A phenylalanine on a β-strand, with a second phenylalanine nearby and acidic loop residues around it, was the most distinctive feature of this site on an ABM domain-containing protein from Lacticaseibacillus. The binder was a nanobody. All structures and binding effects here came from computation, not measurement.

Target sequence: MTNRIQTVFGTQAVLRTLLHNQDQQFLLAPSNHGADYALLDLSGTGKYAMPVSYRPIILTGQVALNEYIHFMHFGLTSDDVAVFEANMAKLIDQRDQYPGVGMMCLMREEGPEVNYMLMTSWLRGSNYFALKTTPAFKPLQAFTNRAASANGYFETGYKVVDPATLN

Starting nanobody, the first reference: QVQLVESGGGLVQAGGSLRLSCAASGFTDGVWRMEWYRQAPGKEREGVASISGSGHGTRYADSVKGRFTISRDNAKNTVYLQMNSLKPEDTAVYYCNVFIRGSDGALSRYWGQGTQVTVSA

Structure prediction before any mutation:
């Protein structure tokens, strides 16, 4: 089990040179043409110069090639921690009820800041957007507003690249 | 349009210090991270230091730990690199970049033009 998840950003060409473990490293293509690619490393052992590193709190399911992966970033305060984590656990506990779901992973960025990332993967992007209409998601909407008013809130979307298609 | 302006480069003797600045403007979305990279002649661009949007999450390349300090002024969207105990090996063009949180579901990265740092023996 990994104690650290790492992300790094760059061009497809540069990030491909970093791929050494196809079971635990995933190349992520951005939703916007011209934006940076990401490398997602679930191994906990990656050696990167400038990674963003996270401690996983809840991790369930699996990422698969060609799936949609979505990152929700919550910059919160210490007062939010207990209630936020409880609501995220409730959302993730219902994972198997969400059509097209793959991985759901709540993680906290390493360092002094209260920064969370919810990583989810889906057969299609439309499956992710359907999650936002569920009753389990309603309490988390308040935290997107709280984060936006505190230390920031944003979302990014990617497609998991099958390296065999890149030649 | 997003603009990044580096300054503070120059010629310095080994053991000396320089302070680089990079001012970012032309956007209304929040900054996620700002970073410094460098590229020596004939070499690949390499990461030097990174700082989070809040200013508290810092990372450094091993070759500069203890000598360089990254900091930022969030009110000005400006990142600084304090470079102490400079060595000839630090000679390079130094580039800043910024990651902007896009409302379009993408994380956009923008680069500056670079500033030359030359460290003489």

Numbering ran sequentially along each chain, not by an antibody scheme. That phenylalanine, target F9, lay against binder W32 and F99, while target F154 met binder W32 and L107. Binder R33 and R109 formed salt bridges with target E109 and D36, respectively, and CDR2 hydrogen-bonded to target E113.

## Mutant 1

With G55Q, A106S and L107S, binding was expected to fall sharply relative to the reference. Binder A106 had rested on target N32 and L107 on target F154, while G55 only grazed target E113. The mutant could not be placed reliably, but serine plausibly left the F154 ring without its hydrophobic partner.

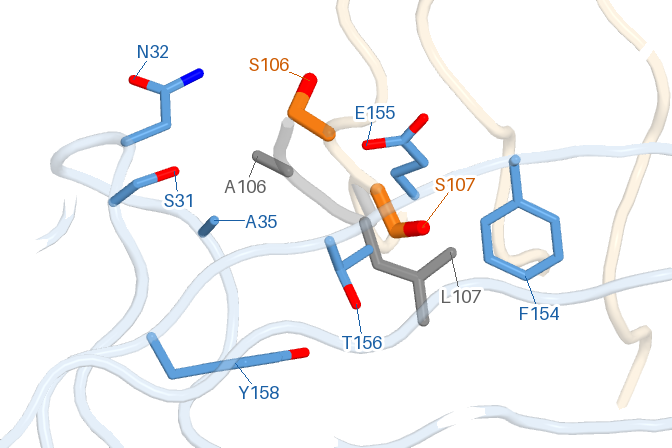
L107S and A106S laid onto the reference pose near target N32 and F154, with old side chains gray, new ones orange and target residues blue. Throughout, dashed lines are the polar contacts of just the one model drawn; a bond that most other predictions lack is treated as absent in the text.

## Mutant 2

Versus the reference, F99L with L107Y was predicted to bind far worse. The original residues had covered target F9 and F154, respectively. No dependable pose emerged, though the result suggested that shape mattered here as well as hydrophobicity.

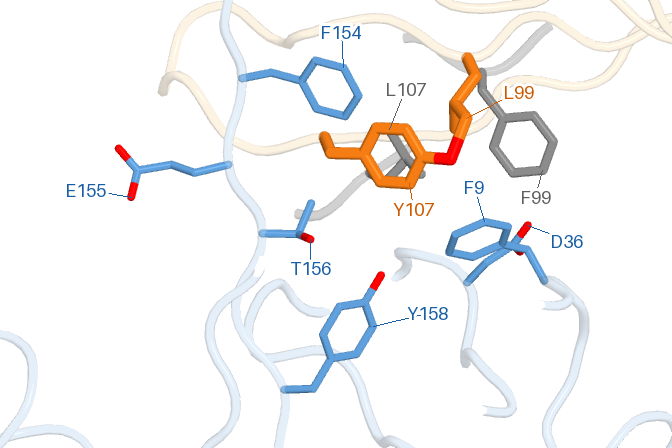
L107Y and F99L near target F9, F154 and T156.

## Mutant 3

G105Q with L107V was expected to weaken binding greatly. Binder G105 had only brushed target E155, and the mutant's placement was uncertain. Valine may have been too short to replace leucine on target F154, or glutamine may have disturbed the loop.

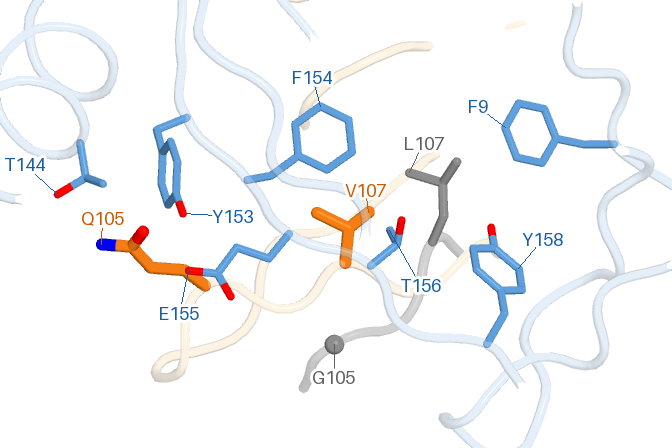
L107V and G105Q near target F154 and E155.

## Mutant 4

The change to S52T and R109Q gave a tighter predicted hold. Binder T52 kept serine's hydrogen bond to target E113 and added packing, as its extra methyl would allow. Binder Q109 traded arginine's salt bridge to target D36 for a hydrogen bond, and binder R59 gained a bond to the target P51 backbone. Neither mutation could be credited alone, and both entered the reference.

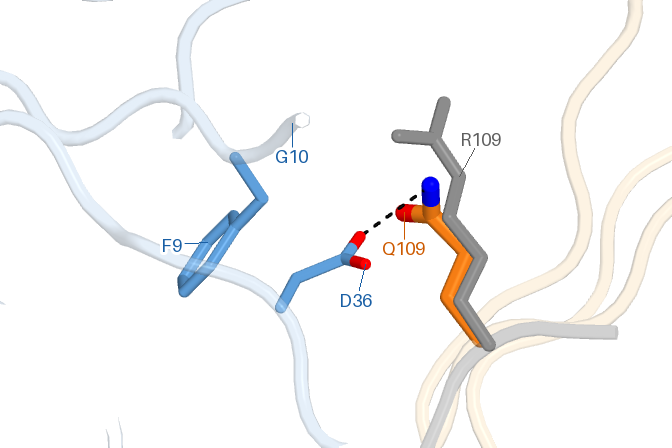
R109Q beside target F9, G10 and D36.

## Mutant 5

Once F99M and R101K were added, binding was expected to increase. Binder position 99 still lay against target F9 and position 101 against target F154, so the contacts did not explain the gain. Flexible methionine may have fitted the ring better. Both mutations were carried forward.

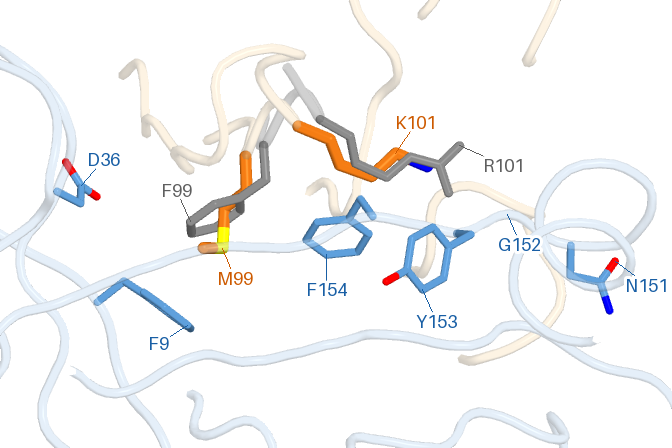
R101K and F99M beside target F154 and F9.

## Mutant 6

Against the new reference, G47W, M99Y and Q109D together bound far worse in the model, with no trustworthy pose. In the reference, binder Q109 hydrogen-bonded to target D36 and the F9 backbone, so aspartate probably introduced charge repulsion. Extra bulk could also have crowded target F9 at binder position 99, or target A49 and M50 at position 47.

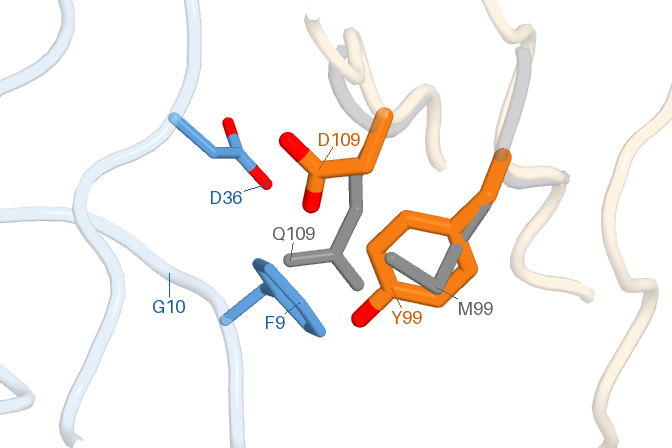
Q109D and M99Y laid onto the reference pose near target F9 and D36.

## Mutant 7

E46D, S54L and A106Y were expected to weaken binding severely. Binder L54 replaced serine's hydrogen bond to target E113 with packing, and D46 lost a faint contact with target A49. Binder Y106 reached beyond target N32 to H70, E155 and T156, but the pose shifted and binder D104 lost its bonds to N32. New backbone bonds elsewhere in CDR3 apparently did not compensate.

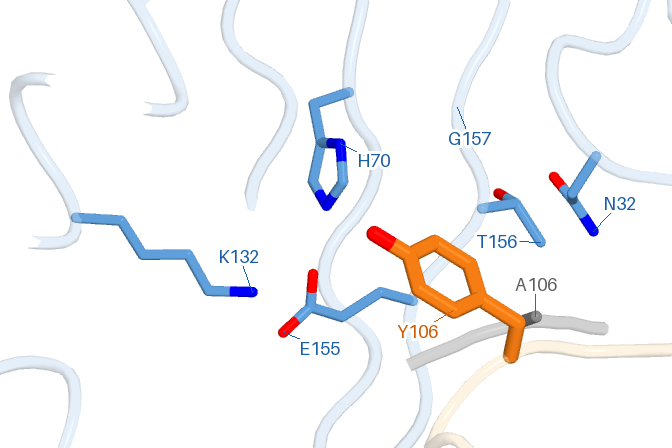
A106Y near target N32, H70, E155 and T156, with the old binder laid onto the new pose.

## Mutant 8

The effect of G105T with S108A was a looser predicted hold. Binder G105 had formed a backbone-to-backbone hydrogen bond with target G157, whereas threonine leaned on target E155 and T156. Binder D104 also lost a bond to target N32. Position 108 made little contact either way, leaving the glycine replacement as the likelier cause.

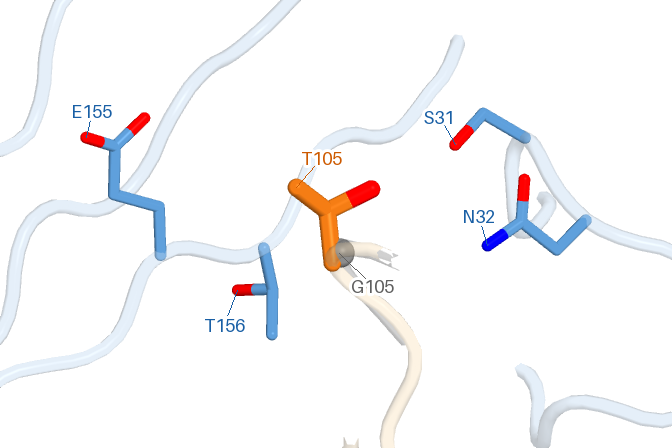
G105T near target N32, E155 and T156.

## Mutant 9

With G102L, D104G and S108K, binding was expected to rise above the reference. Where binder S108 had hardly engaged, lysine formed a salt bridge with target D36, lay against A35 and hydrogen-bonded to the G34 backbone. Binder G104 gave up aspartate's contacts with target N32, but its backbone bonded to target S31, and that of binder S103 picked up N32. Binder L102 only skimmed the surface. Restoring a positive partner for D36 was a plausible but unisolated explanation. All three joined the reference.

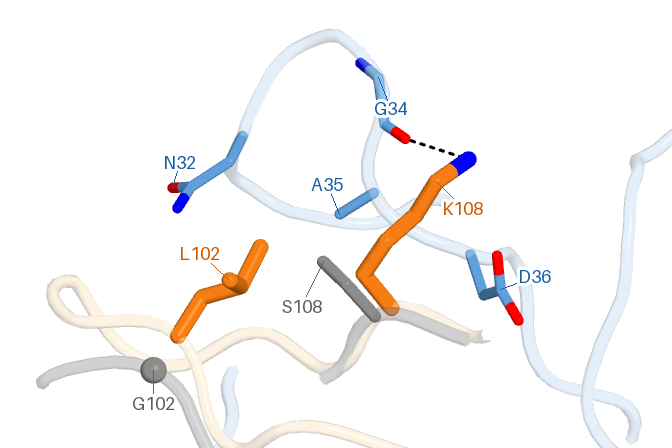
S108K and G102L beside target N32, G34, A35 and D36.

## Mutant 10

Versus that reference, G47S, G105P and A106L were predicted to bind far worse, and no reliable pose was found. Proline restricts the backbone and lacks an amide hydrogen, so it may have broken glycine's pairing with target G157. Leucine might also have been too large for alanine's spot on target N32.

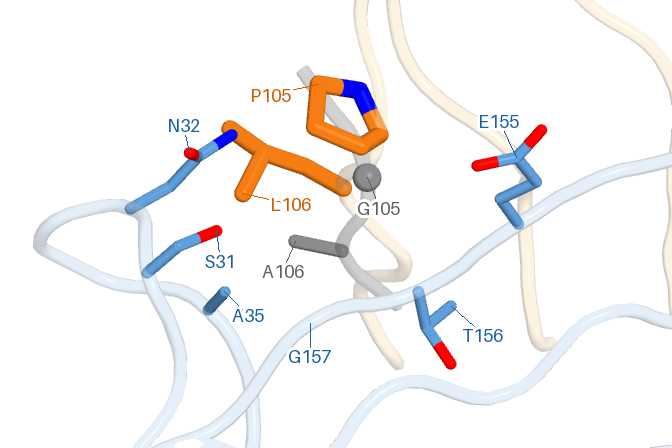
G105P and A106L laid onto the reference pose near target N32 and G157.

## Mutant 11

M99Q with L107Y was expected to weaken binding substantially. Polar Q99 lost methionine's contact with target F9. Binder Y107 still met target F154 and T156, but lacked leucine's contact with F9 and its backbone bond to target D36. Binder W32 also came off target F9 and V52, suggesting that the hydrophobic cluster had loosened.

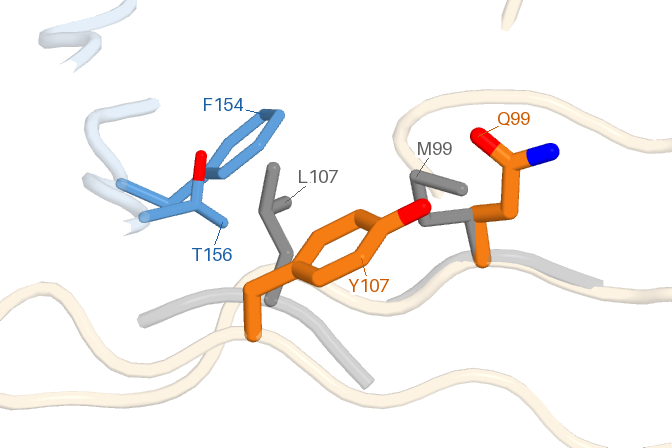
L107Y and M99Q with target F154 and T156, the old binder laid onto the new pose.

## Mutant 12

Introducing G47S, S54P and G105A made the predicted hold much looser. Binder P54 lost serine's hydrogen bond to target E113. Binder A105 kept the backbone bond to target G157 and added contact with T156, while S47 stayed peripheral and binder S50 came off target M50. The CDR2 losses offered the most visible explanation.

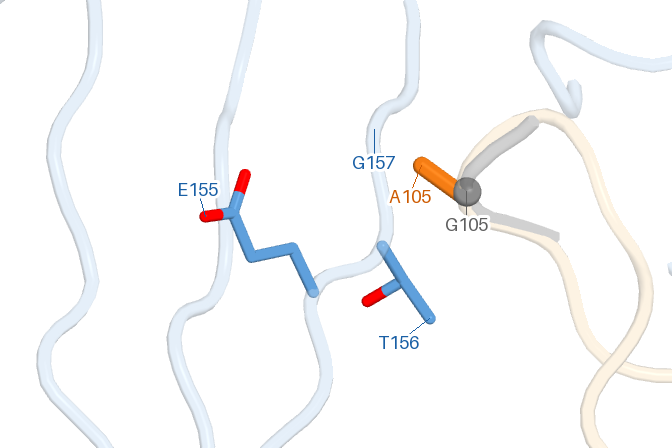
G105A beside target E155, T156 and G157.

## Mutant 13

With S54R and L102Y, binding was expected to stay about level. Binder R54 lost serine's bond to target E113 but hydrogen-bonded to target N115 and the L76 and V114 backbones. Binder Y102 made no lasting contact, and nearby backbone bonds rearranged. Gains and losses seemingly cancelled, and the reference was kept.

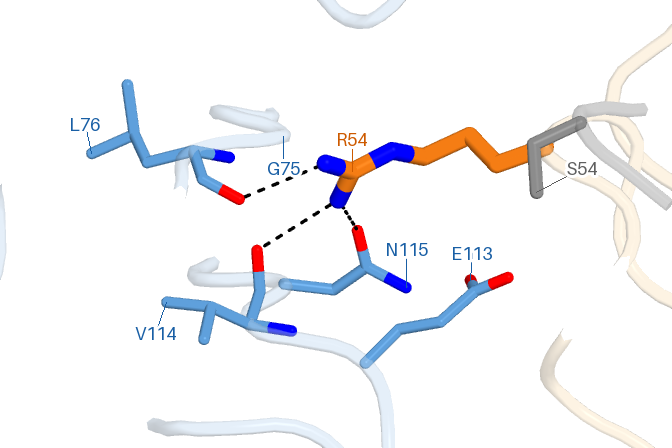
S54R among target G75, L76, E113, V114 and N115.

## Mutant 14

Compared with the reference, S50I, T52V and S103R bound far worse in the model. Binder I50 still met target M50, and R103 retained the backbone bond to target N32. Valine resembles threonine in shape but lacks its hydroxyl, and binder positions 52 and 54 both lost their bonds to target E113, probably the main cost.

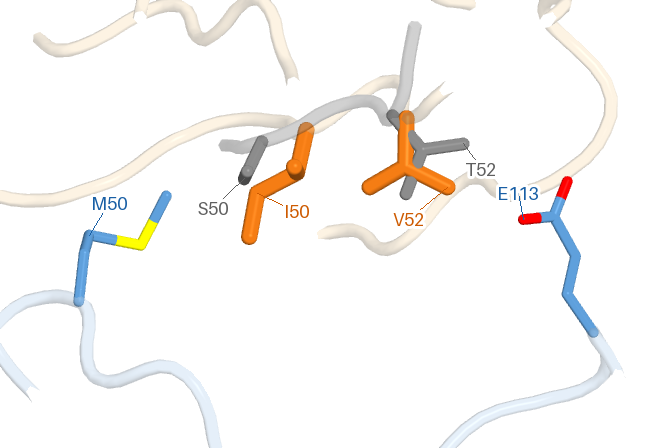
T52V and S50I near target E113 and M50.

## Mutant 15

G47V, G104N and G105N were expected to weaken binding markedly. Each added packing: V47 on target A49 and M50, N104 on target N32, and N105 on target E155 and T156. However, binder E35 and Y37 lost target M50, and binder S103 lost its bond to N32. The new side chains may have displaced better interactions.

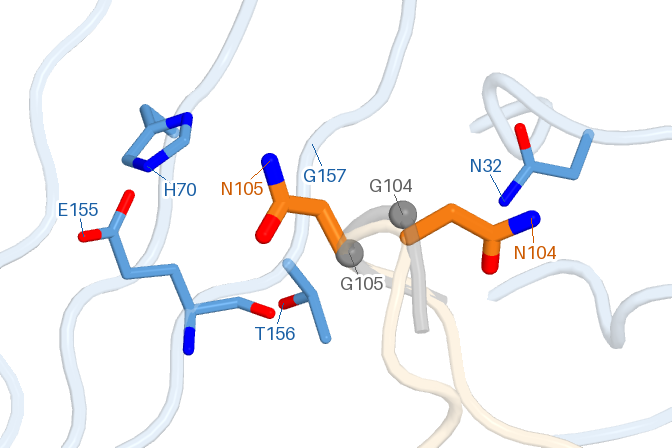
G105N and G104N near target N32, E155, T156 and G157.

## Mutant 16

The change to S50L and T52A gave a much looser predicted hold. Binder A52 could not supply threonine's hydrogen bond to target E113. Despite its size, binder L50 made less contact with target M50 than serine had. Binder R33 and E35 also slipped off target V52 and M50, respectively.

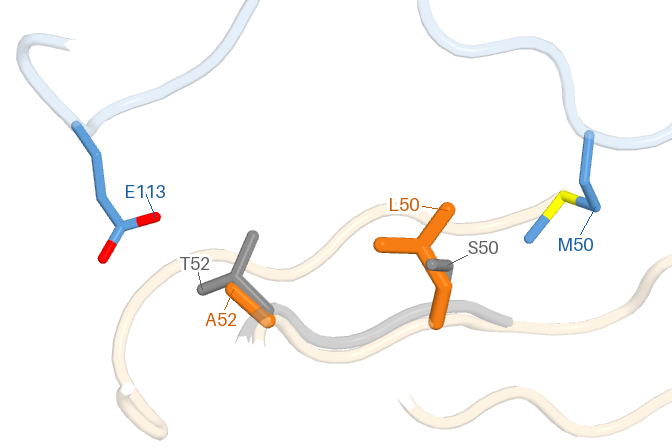
T52A and S50L near target E113 and M50.

## What the predictions favored

Mutant 9 was the best overall, with far stronger predicted binding than the start. It carried S52T, F99M, R101K, G102L, D104G, S108K and R109Q.

Final sequence: QVQLVESGGGLVQAGGSLRLSCAASGFTDGVWRMEWYRQAPGKEREGVASITGSGHGTRYADSVKGRFTISRDNAKNTVYLQMNSLKPEDTAVYYCNVMIKLSGGALKQYWGQGTQVTVSA

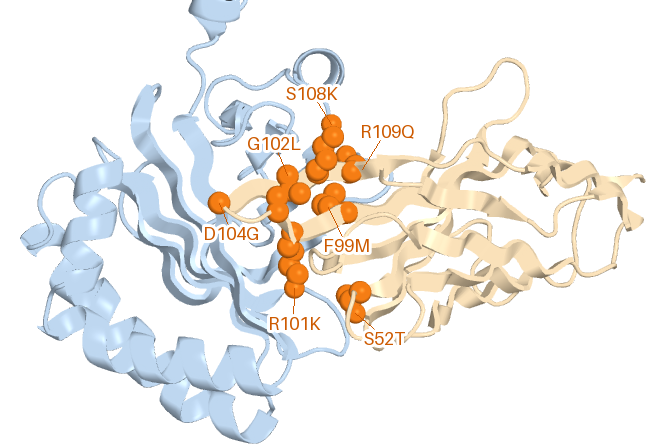
The final complex, with the target pale blue, the binder pale orange and side chains that differ from the start as orange spheres.

Because mutations always came in groups, preferences at single positions remained inferences. The predictions favored hydrophobic cover for target F9 and F154, supplied by binder W32, M99 and L107, with K101 alongside. Each acidic target residue suited a donor or positive partner: binder T52 and S54 for E113, binder K108 and Q109 for D36, and binder R33 for E109. Small residues at binder positions 104 to 106 appeared to let the CDR3 backbone bond directly to the target.

The predictions disfavored every mutant that replaced binder L107, G105, A106 or G47, removed the hydroxyl at position 52, or put an acid at position 109. Extra bulk was best avoided wherever it cost existing hydrogen bonds or the packing around target F9 and M50, unless it brought new bonds to make up the loss.